Interviewer: The target is a carrier domain-containing protein from Rhodobacterales.

Target sequence: MANISYDDAYGVLKEIFEDLEDDLDSDGGELAADSKLIDLGMESISLVYLVSELQQHYGLGDALFRKMREEDKLLVDMSVGDIINSVVELGSKASA

Starting minibinder sequence: SSEARRRLRLLFRFIKKYGKEELKEFLLSVEDVDEEEVAREFKEFLISAIERYADKISREEFEKLIKAVKGMSAETLANYFEFFKLFSRQ

The two are predicted to dock like this:
């Protein structure tokens, strides 16, 4: 897949959150771009799962992990939009 | 794909429920070594944790968890180790 759209990445992220729903302390929280991951019930283990699933789905290897590491952003500061934008940016760079 | 996703989700759910503190201690105890050694040590840690809590989970769940860990490549195991290490420091 040459490019990753925001809407496609949002849809994939939504599916992953639905898979995690029983394991989170958030009961149907809003997946708005400015929603903080911690407010949706995410923690370090859930975040690793989310990143891993996105990387596997889009064939990104470890690029999303590296991008997040370079940004040096704390888990408590991460939003849904941050994750989606990172995926979209990596998809742009992956195009031929 | 969906079966592999289910097994992976089950593994992370297991770690979240039973293995949090042990994972933190493991992450602090492992030296920065090459990818293959990290992967081997992490795989052994995960299998040992699953075995330690075998009486808390069904036999079917136990078998799925073991299969999930054994199905991971060394690269995948090392990447998960690095992800956990990064976010546990935060």
């Amino acid at each position: 897949m040459a490019n990753i759209s925001y809407d496609d990445a949002y849809g994939v992220l939504k599916e992953i959150f639905e898979d995690l729903e029983d394991d989170l302390d958030s009961d149907g929280g809003e997946l708005a771009a400015d929603s903080k991951l911690i407010d949706l019930g995410m923690e370090s283990i859930s975040l690793v799962y989310l990143v891993s699933e996105l990387q596997q789905h889009y064939g990104l290897g470890d690029a999303l992990f590296r991008k997040m590491r370079e940004e040096d952003k704390l888990l408590v500061d991460m939003s849904v939009g941050d994750i989606i934008n990172s995926v979209v940016e990596l998809g742009s760079k992956a195009s031929a | 794909s969906s079966e592999a996703r289910r097994r992976l989700r089950l593994l992370f759910r297991f770690i979240k429920k039973y293995g949090k503190e042990e994972l933190k201690e493991f992450l602090l105890s492992v030296e920065d070594v090459d990818e293959e050694e990290v992967a081997r040590e992490f795989k052994e840690f995960l299998i040992s944790a699953i075995e330690r809590y075998a009486d808390k989970i069904s036999r079917e769940e136990f078998e799925k968890l073991i299969k999930a860990v054994k199905g991971m490549s060394a690269e995948t195991l090392a990447n998960y180790f690095e992800f956990f290490k990064l976010f546990s420091r935060q």

Designer: Every structure and binding outcome here is a computational prediction, and none is an experimental measurement.

Interviewer: The first design pairs L8F with F87N. The binder's Leu8 grazes the target's Tyr49, Glu53 and Gln56, while its Phe87 rests against target Ser44, Leu47 and Met78. What is the predicted effect on binding?

Designer: Decline. The starting sequence remains the baseline, the best design so far. No reliable bound arrangement emerges. Small, polar asparagine may cover that largely hydrophobic patch poorly, but either swap could be responsible.

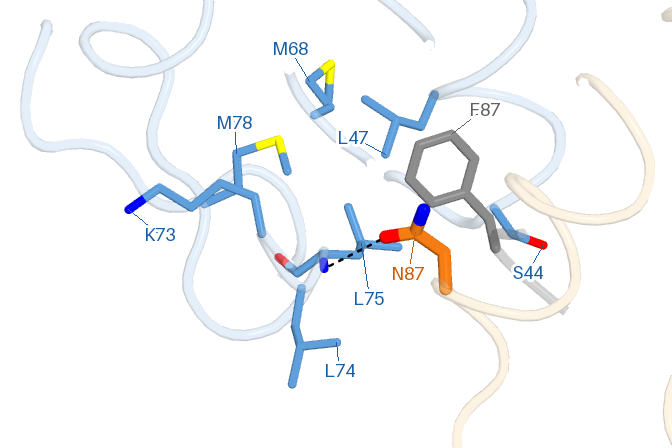
F87N near target Leu47, Met68 and Met78, with the old side chain gray, the new one orange and target residues blue. In every panel, a dashed line is a polar contact in that particular model; the text goes by what most predictions agree on, which may be fewer bonds.

Interviewer: Binder Lys24, in helix 1, has no lasting contact with the target. Is K24L predicted to bind more tightly or more loosely than the baseline?

Designer: Neither; modelled affinity is about the same, and the swap is dropped. Leucine also stays clear of the target, which probably explains why losing the charge matters so little.

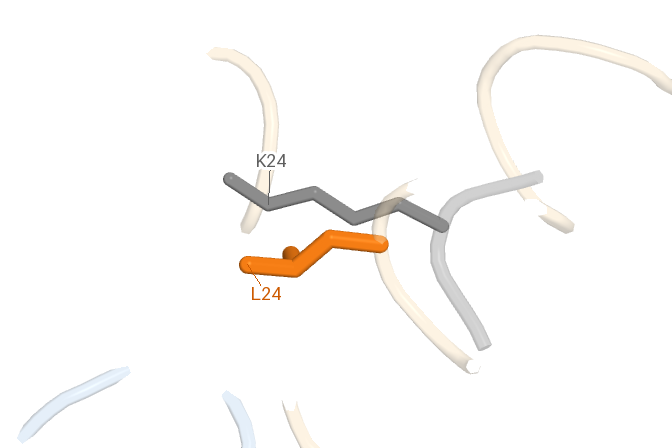
K24L, with no target residue near enough to draw.

Interviewer: Binder Arg9, in helix 1, lies against target Asp19 and Tyr49 and hydrogen-bonds to the Asp19 backbone. Is R9K expected to increase affinity?

Designer: No real change is expected, so Arg9 stays. Lysine touches both residues and trades the hydrogen bond for a salt bridge to Asp19, while binder Phe84 picks up target Ser44. One long, positive side chain seems to substitute for another.

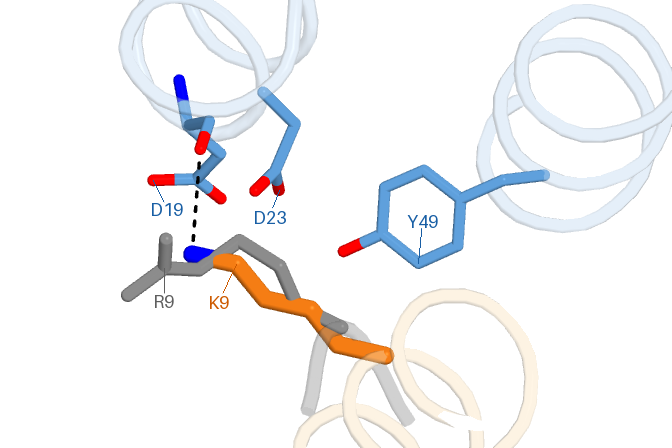
R9K beside target Asp19, Asp23 and Tyr49.

Interviewer: Binder Glu82, in helix 4, only brushes target Arg69. How does E82P change affinity?

Designer: It is predicted to lower it sharply, and the baseline stands. The binder can no longer be placed with confidence. Proline lacks the backbone amide hydrogen that a helix needs, so it probably distorts helix 4, where the neighbouring Tyr80, Phe83 and Phe84 all meet the target.

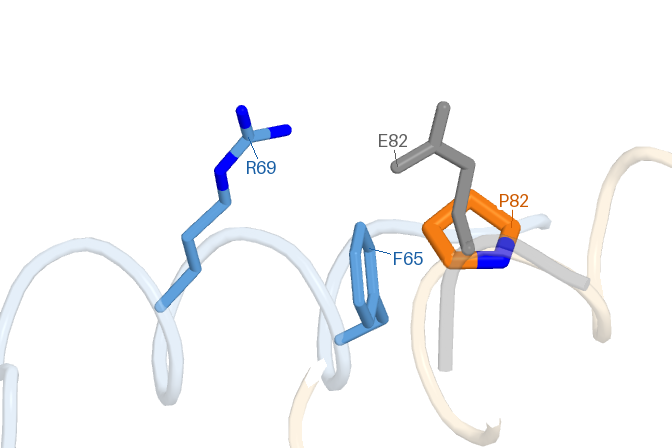
E82P overlaid on the earlier pose, near target Phe65 and Arg69.

Interviewer: Binder Arg5, in helix 1, forms a salt bridge with target Glu53. What verdict describes the predicted consequence of R5K?

Designer: None, so Arg5 is kept. Lysine touches target Gln56 instead, and contacts lapse between binder Phe12 and target Ile45 and between binder Lys16 and target Glu43. That particular salt bridge appears dispensable, at least while position 5 stays positive.

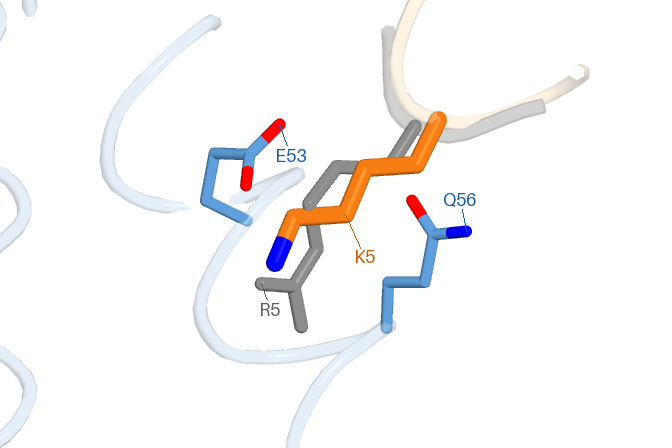
R5K near target Glu53 and Gln56, with the old binder overlaid on the new pose.

Interviewer: Binder Arg13, in helix 1, pairs its charge with target Asp23, and binder Leu86, in helix 4, leans on target Arg69. Is R13P with L86I tighter or looser?

Designer: Far looser, by prediction, and neither swap is kept. There is no trustworthy pose to inspect. Proline is the likelier cause, since it removes the charge and can disrupt helix 1, but isoleucine's share cannot be separated.

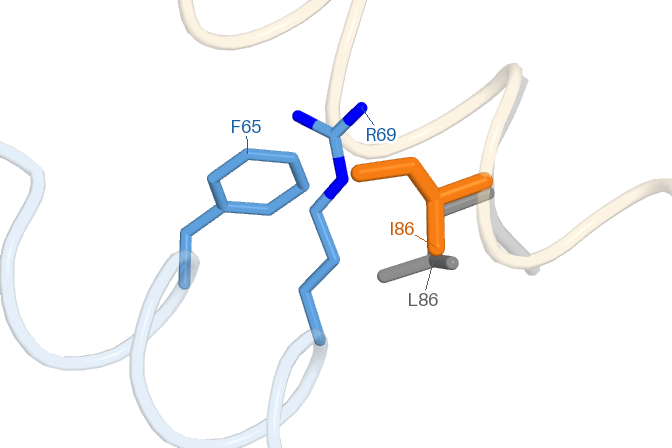
L86I overlaid on the earlier pose, beside target Phe65 and Arg69.

Interviewer: Binder Ile15 and Phe84 meet target Ile45 from different helices, and Phe84 also touches target Val48. Should I15F with F84H increase affinity?

Designer: No; a decrease is expected, and the baseline holds. The bound arrangement is uncertain. Histidine may be too polar for those aliphatic side chains, or phenylalanine too bulky at position 15.

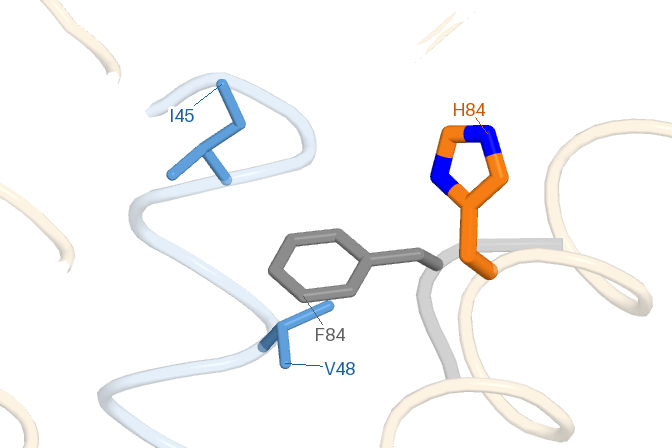
F84H overlaid on the earlier pose, beside target Ile45 and Val48.

Interviewer: R9L replaces the binder arginine touching target Asp19 and Tyr49, and L86Y replaces the leucine against target Arg69. What does the pair do to affinity?

Designer: It probably raises it, according to the prediction, and both swaps enter the baseline. Leu9 still touches Asp19 and Tyr49 without the hydrogen bond, suggesting that nonpolar bulk suffices there. Tyr86 keeps the Arg69 contact and adds a hydrogen bond to the backbone of target Lys73. That could anchor helix 4, though neither swap can take the credit alone.

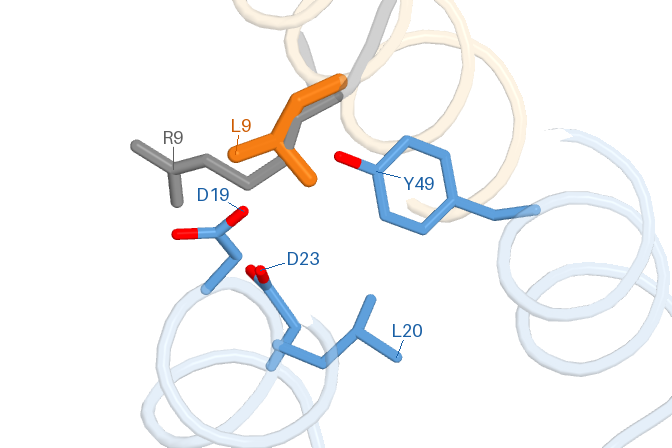
R9L among target Asp19, Leu20, Asp23 and Tyr49.

Interviewer: Binder Phe87 now nestles against target Leu47, Met68, Leu75 and Met78. What is the computed effect of F87H on binding?

Designer: Decline, so Phe87 stays. Histidine retains only Leu47, and binder Tyr86 slips off target Arg69. Elsewhere, binder Asn79 and Tyr80 gain hydrogen bonds to target Asp62 and Ser52 respectively, but binder Glu75 approaches the like-charged Asp62. A smaller, more polar ring probably suits this hydrophobic pocket less well.

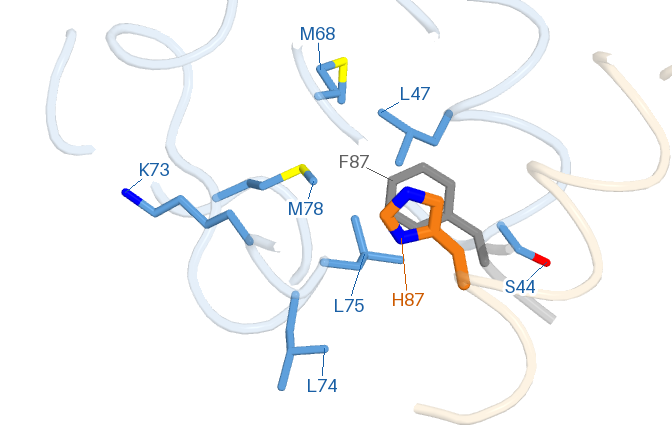
F87H amid target Leu47, Met68, Leu75 and Met78.

Interviewer: Binder Lys17, in helix 1, has no consistent partner on the target. Does K17R make a tighter or a looser binder?

Designer: Neither; predicted affinity roughly matches the baseline, which is retained. Arginine does form a salt bridge with target Asp23. It may add little because exposed charges already interact well with water.

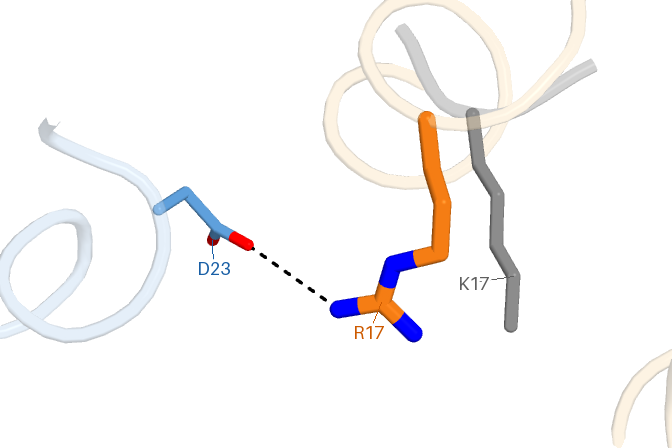
K17R next to target Asp23.

Interviewer: In this baseline, binder Ile15 just skims target Ile45. Is I15V expected to strengthen binding?

Designer: No; little change is expected, and Ile15 stays. Valine skims Ile45 too, although binder Lys20 loses its contact with that residue. So light a touch apparently tolerates a slightly shorter side chain.

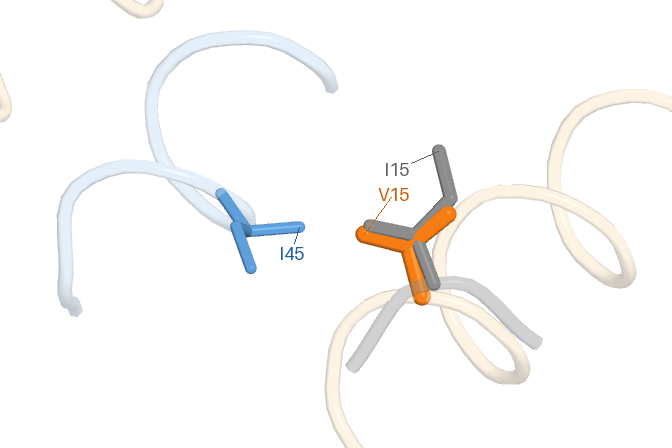
I15V next to target Ile45.

Interviewer: Binder Phe83, in helix 4, sits against target Leu47, Val48, Val51, Phe65 and Met68. How does F83M affect affinity?

Designer: Predicted affinity rises greatly, and Met83 joins the baseline. It touches only Val48, Val51 and Phe65. Binder Tyr80 gains a hydrogen bond to target Ser52, and binder Phe87 exchanges target Met68, Leu75 and Met78 for Phe65. The contacts alone don't explain so large a gain. Flexible methionine may fit where a rigid ring crowds, letting the helix settle.

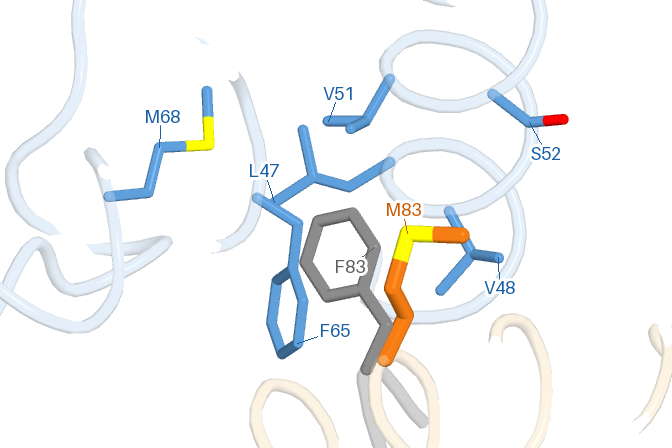
F83M among target Leu47, Val48, Val51, Phe65 and Met68.

Interviewer: Binder Arg5 now forms salt bridges with target Asp19 and Glu53, while binder Leu9 touches target Asp19 and Tyr49. What is the prediction for R5L with L9V?

Designer: Decline, and both are discarded. Leu5 touches Glu53 but cannot pair with its charge, Val9 reaches only Tyr49, and binder Tyr80 loses its hydrogen bond. The missing charge, the shorter reach or both could be to blame.

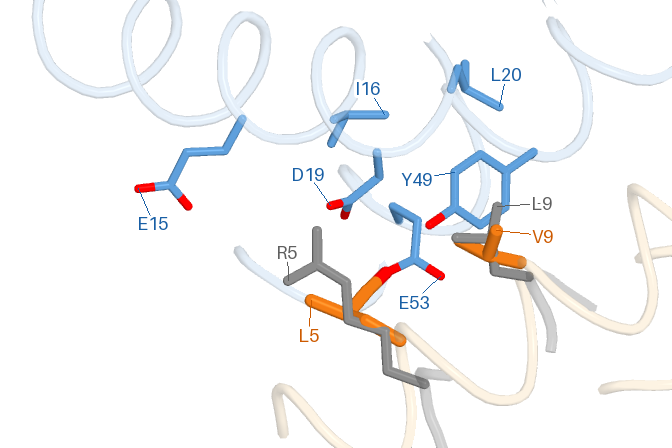
R5L and L9V near target Asp19, Tyr49 and Glu53.

Interviewer: Binder Phe87 currently contacts target Ser44, Leu47 and Phe65. Relative to the baseline, is F87W tighter or looser?

Designer: Neither in the prediction, so phenylalanine remains. Tryptophan spreads across target Leu47, Val51, Phe65, Met68 and Met78. It also hydrogen-bonds to the backbone of target Lys73, while binder Tyr86 loses its own bond there. The pocket seems to accept a larger ring, with gains and losses perhaps cancelling.

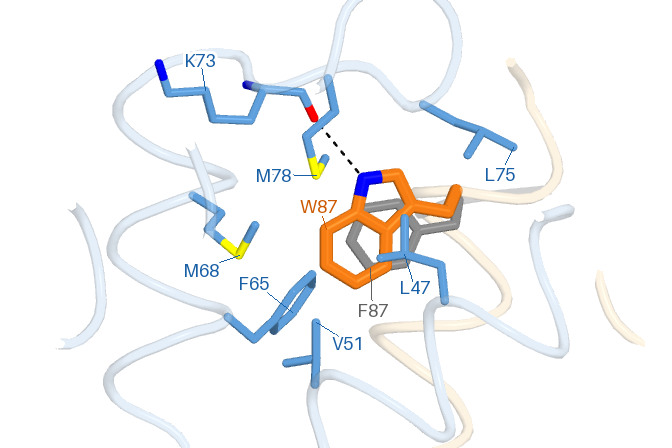
F87W among target Leu47, Phe65, Met68, Lys73 and Met78.

Interviewer: Binder Met83 lies against target Val48, Val51 and Phe65. Would M83A be expected to raise affinity?

Designer: No; a decrease is expected, and Met83 is kept. Alanine still meets Val48 and Phe65 but misses Val51. Binder Tyr80 loses its bond to target Ser52, although binder Phe87 regains target Met78. A lone methyl group probably leaves the site underfilled.

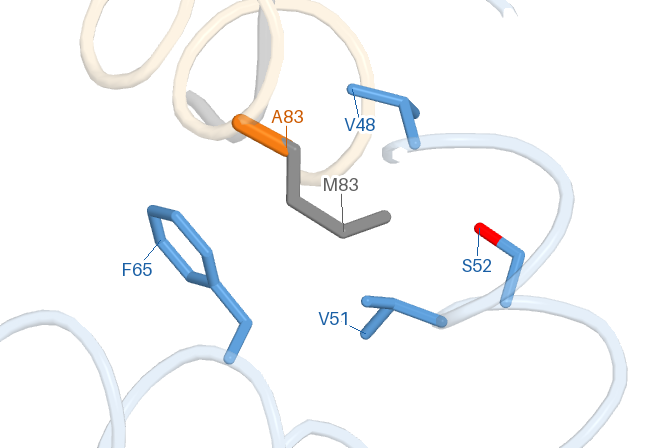
M83A beside target Val48, Val51, Ser52 and Phe65.

Interviewer: With Met83 in place, binder Lys17 still has no persistent target contact. How does K17R change affinity in this setting?

Designer: It probably leaves it unchanged, going by the prediction, and is not adopted. This time arginine finds no stable partner, which suggests that its earlier salt bridge to target Asp23 is marginal.

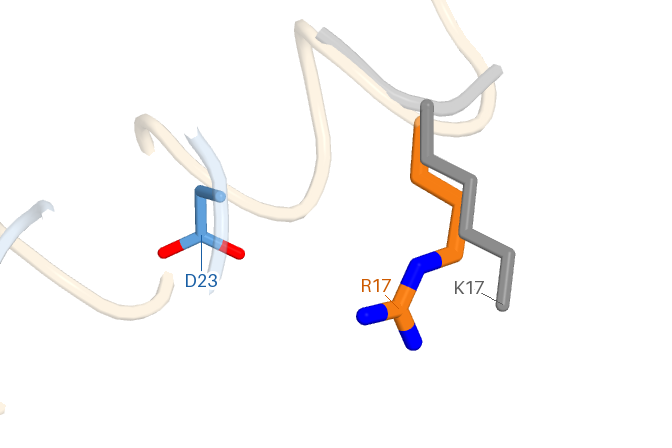
K17R shown with target Asp23.

Interviewer: R5M removes the binder arginine bridging target Asp19 and Glu53. With it comes K16H, replacing a helix 1 lysine that pairs with target Glu43, touches Ile45 and hydrogen-bonds to the Asp23 backbone. The modelled consequence?

Designer: Decline, leaving the baseline as it is. Met5 lies along target Ser52, Glu53 and Gln56. His16 keeps the backbone bond and hydrogen-bonds to Glu43, but leaves Ile45, and binder Tyr80 loses its hydrogen bond. Giving up salt bridges at both swapped positions plausibly hurts against this acidic surface, though the separate costs are unknown.

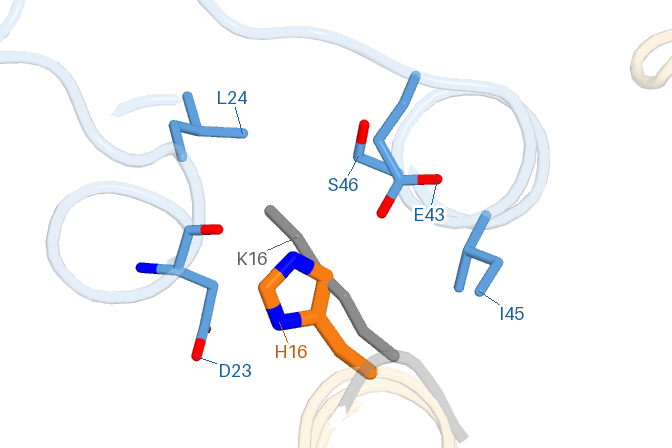
K16H near target Asp23, Glu43 and Ile45.

Interviewer: Binder Ser48, in helix 2, makes no regular contact with the target. Is S48A tighter or looser?

Designer: Neither; computed affinity stays about level, and serine is retained. Alanine doesn't engage the target either, so the position probably has little bearing on the interface.

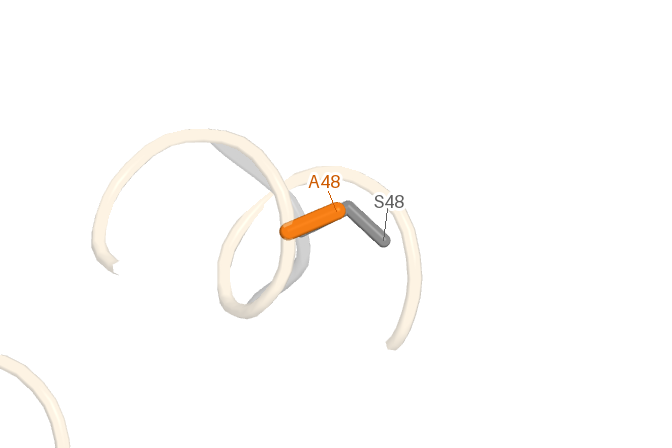
S48A, with no target residue within drawing range.

Interviewer: Which design is best overall?

Designer: The one carrying R9L, F83M and L86Y, which has a confidently modelled interface and is predicted to bind far better than the start.

Final sequence: SSEARRRLLLLFRFIKKYGKEELKEFLLSVEDVDEEEVAREFKEFLISAIERYADKISREEFEKLIKAVKGMSAETLANYFEMFKYFSRQ

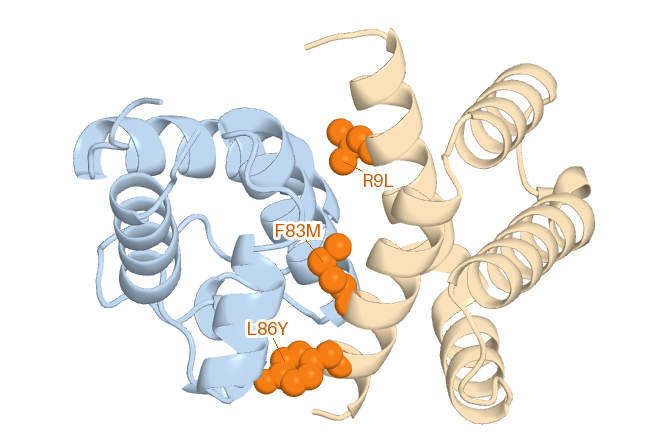
The final complex, with the target pale blue, the binder pale orange and the side chains changed by R9L, F83M and L86Y as orange spheres.

Interviewer: What does this target want from a binder?

Designer: The predictions favor a hydrophobic centre presented by binder helices 1 and 4. Binder Phe12, Tyr80 and Phe84 gather around target Val48, with the phenylalanines also covering Ile45. The clearest preference is at binder position 83, where flexible methionine outdoes both phenylalanine and alanine against target Val48, Val51 and Phe65. Position 87 favors a large hydrophobic ring, either phenylalanine or tryptophan. Binder Leu9 and Tyr86 are favored as a pair, with leucine against target Asp19 and Tyr49 and tyrosine bonding to the target's Lys73 backbone.

Around that centre, the favored design keeps binder Arg5, Arg13 and Lys16 facing the target's acidic Asp19, Asp23, Glu43 and Glu53. Lysine also serves at position 5, and the evidence for keeping these charges comes from paired swaps. The predictions argue against proline in either contact helix and against small or polar replacements in the hydrophobic centre. Extra contacts alone, as with Arg17 or Trp87 on the binder, need not improve predicted binding.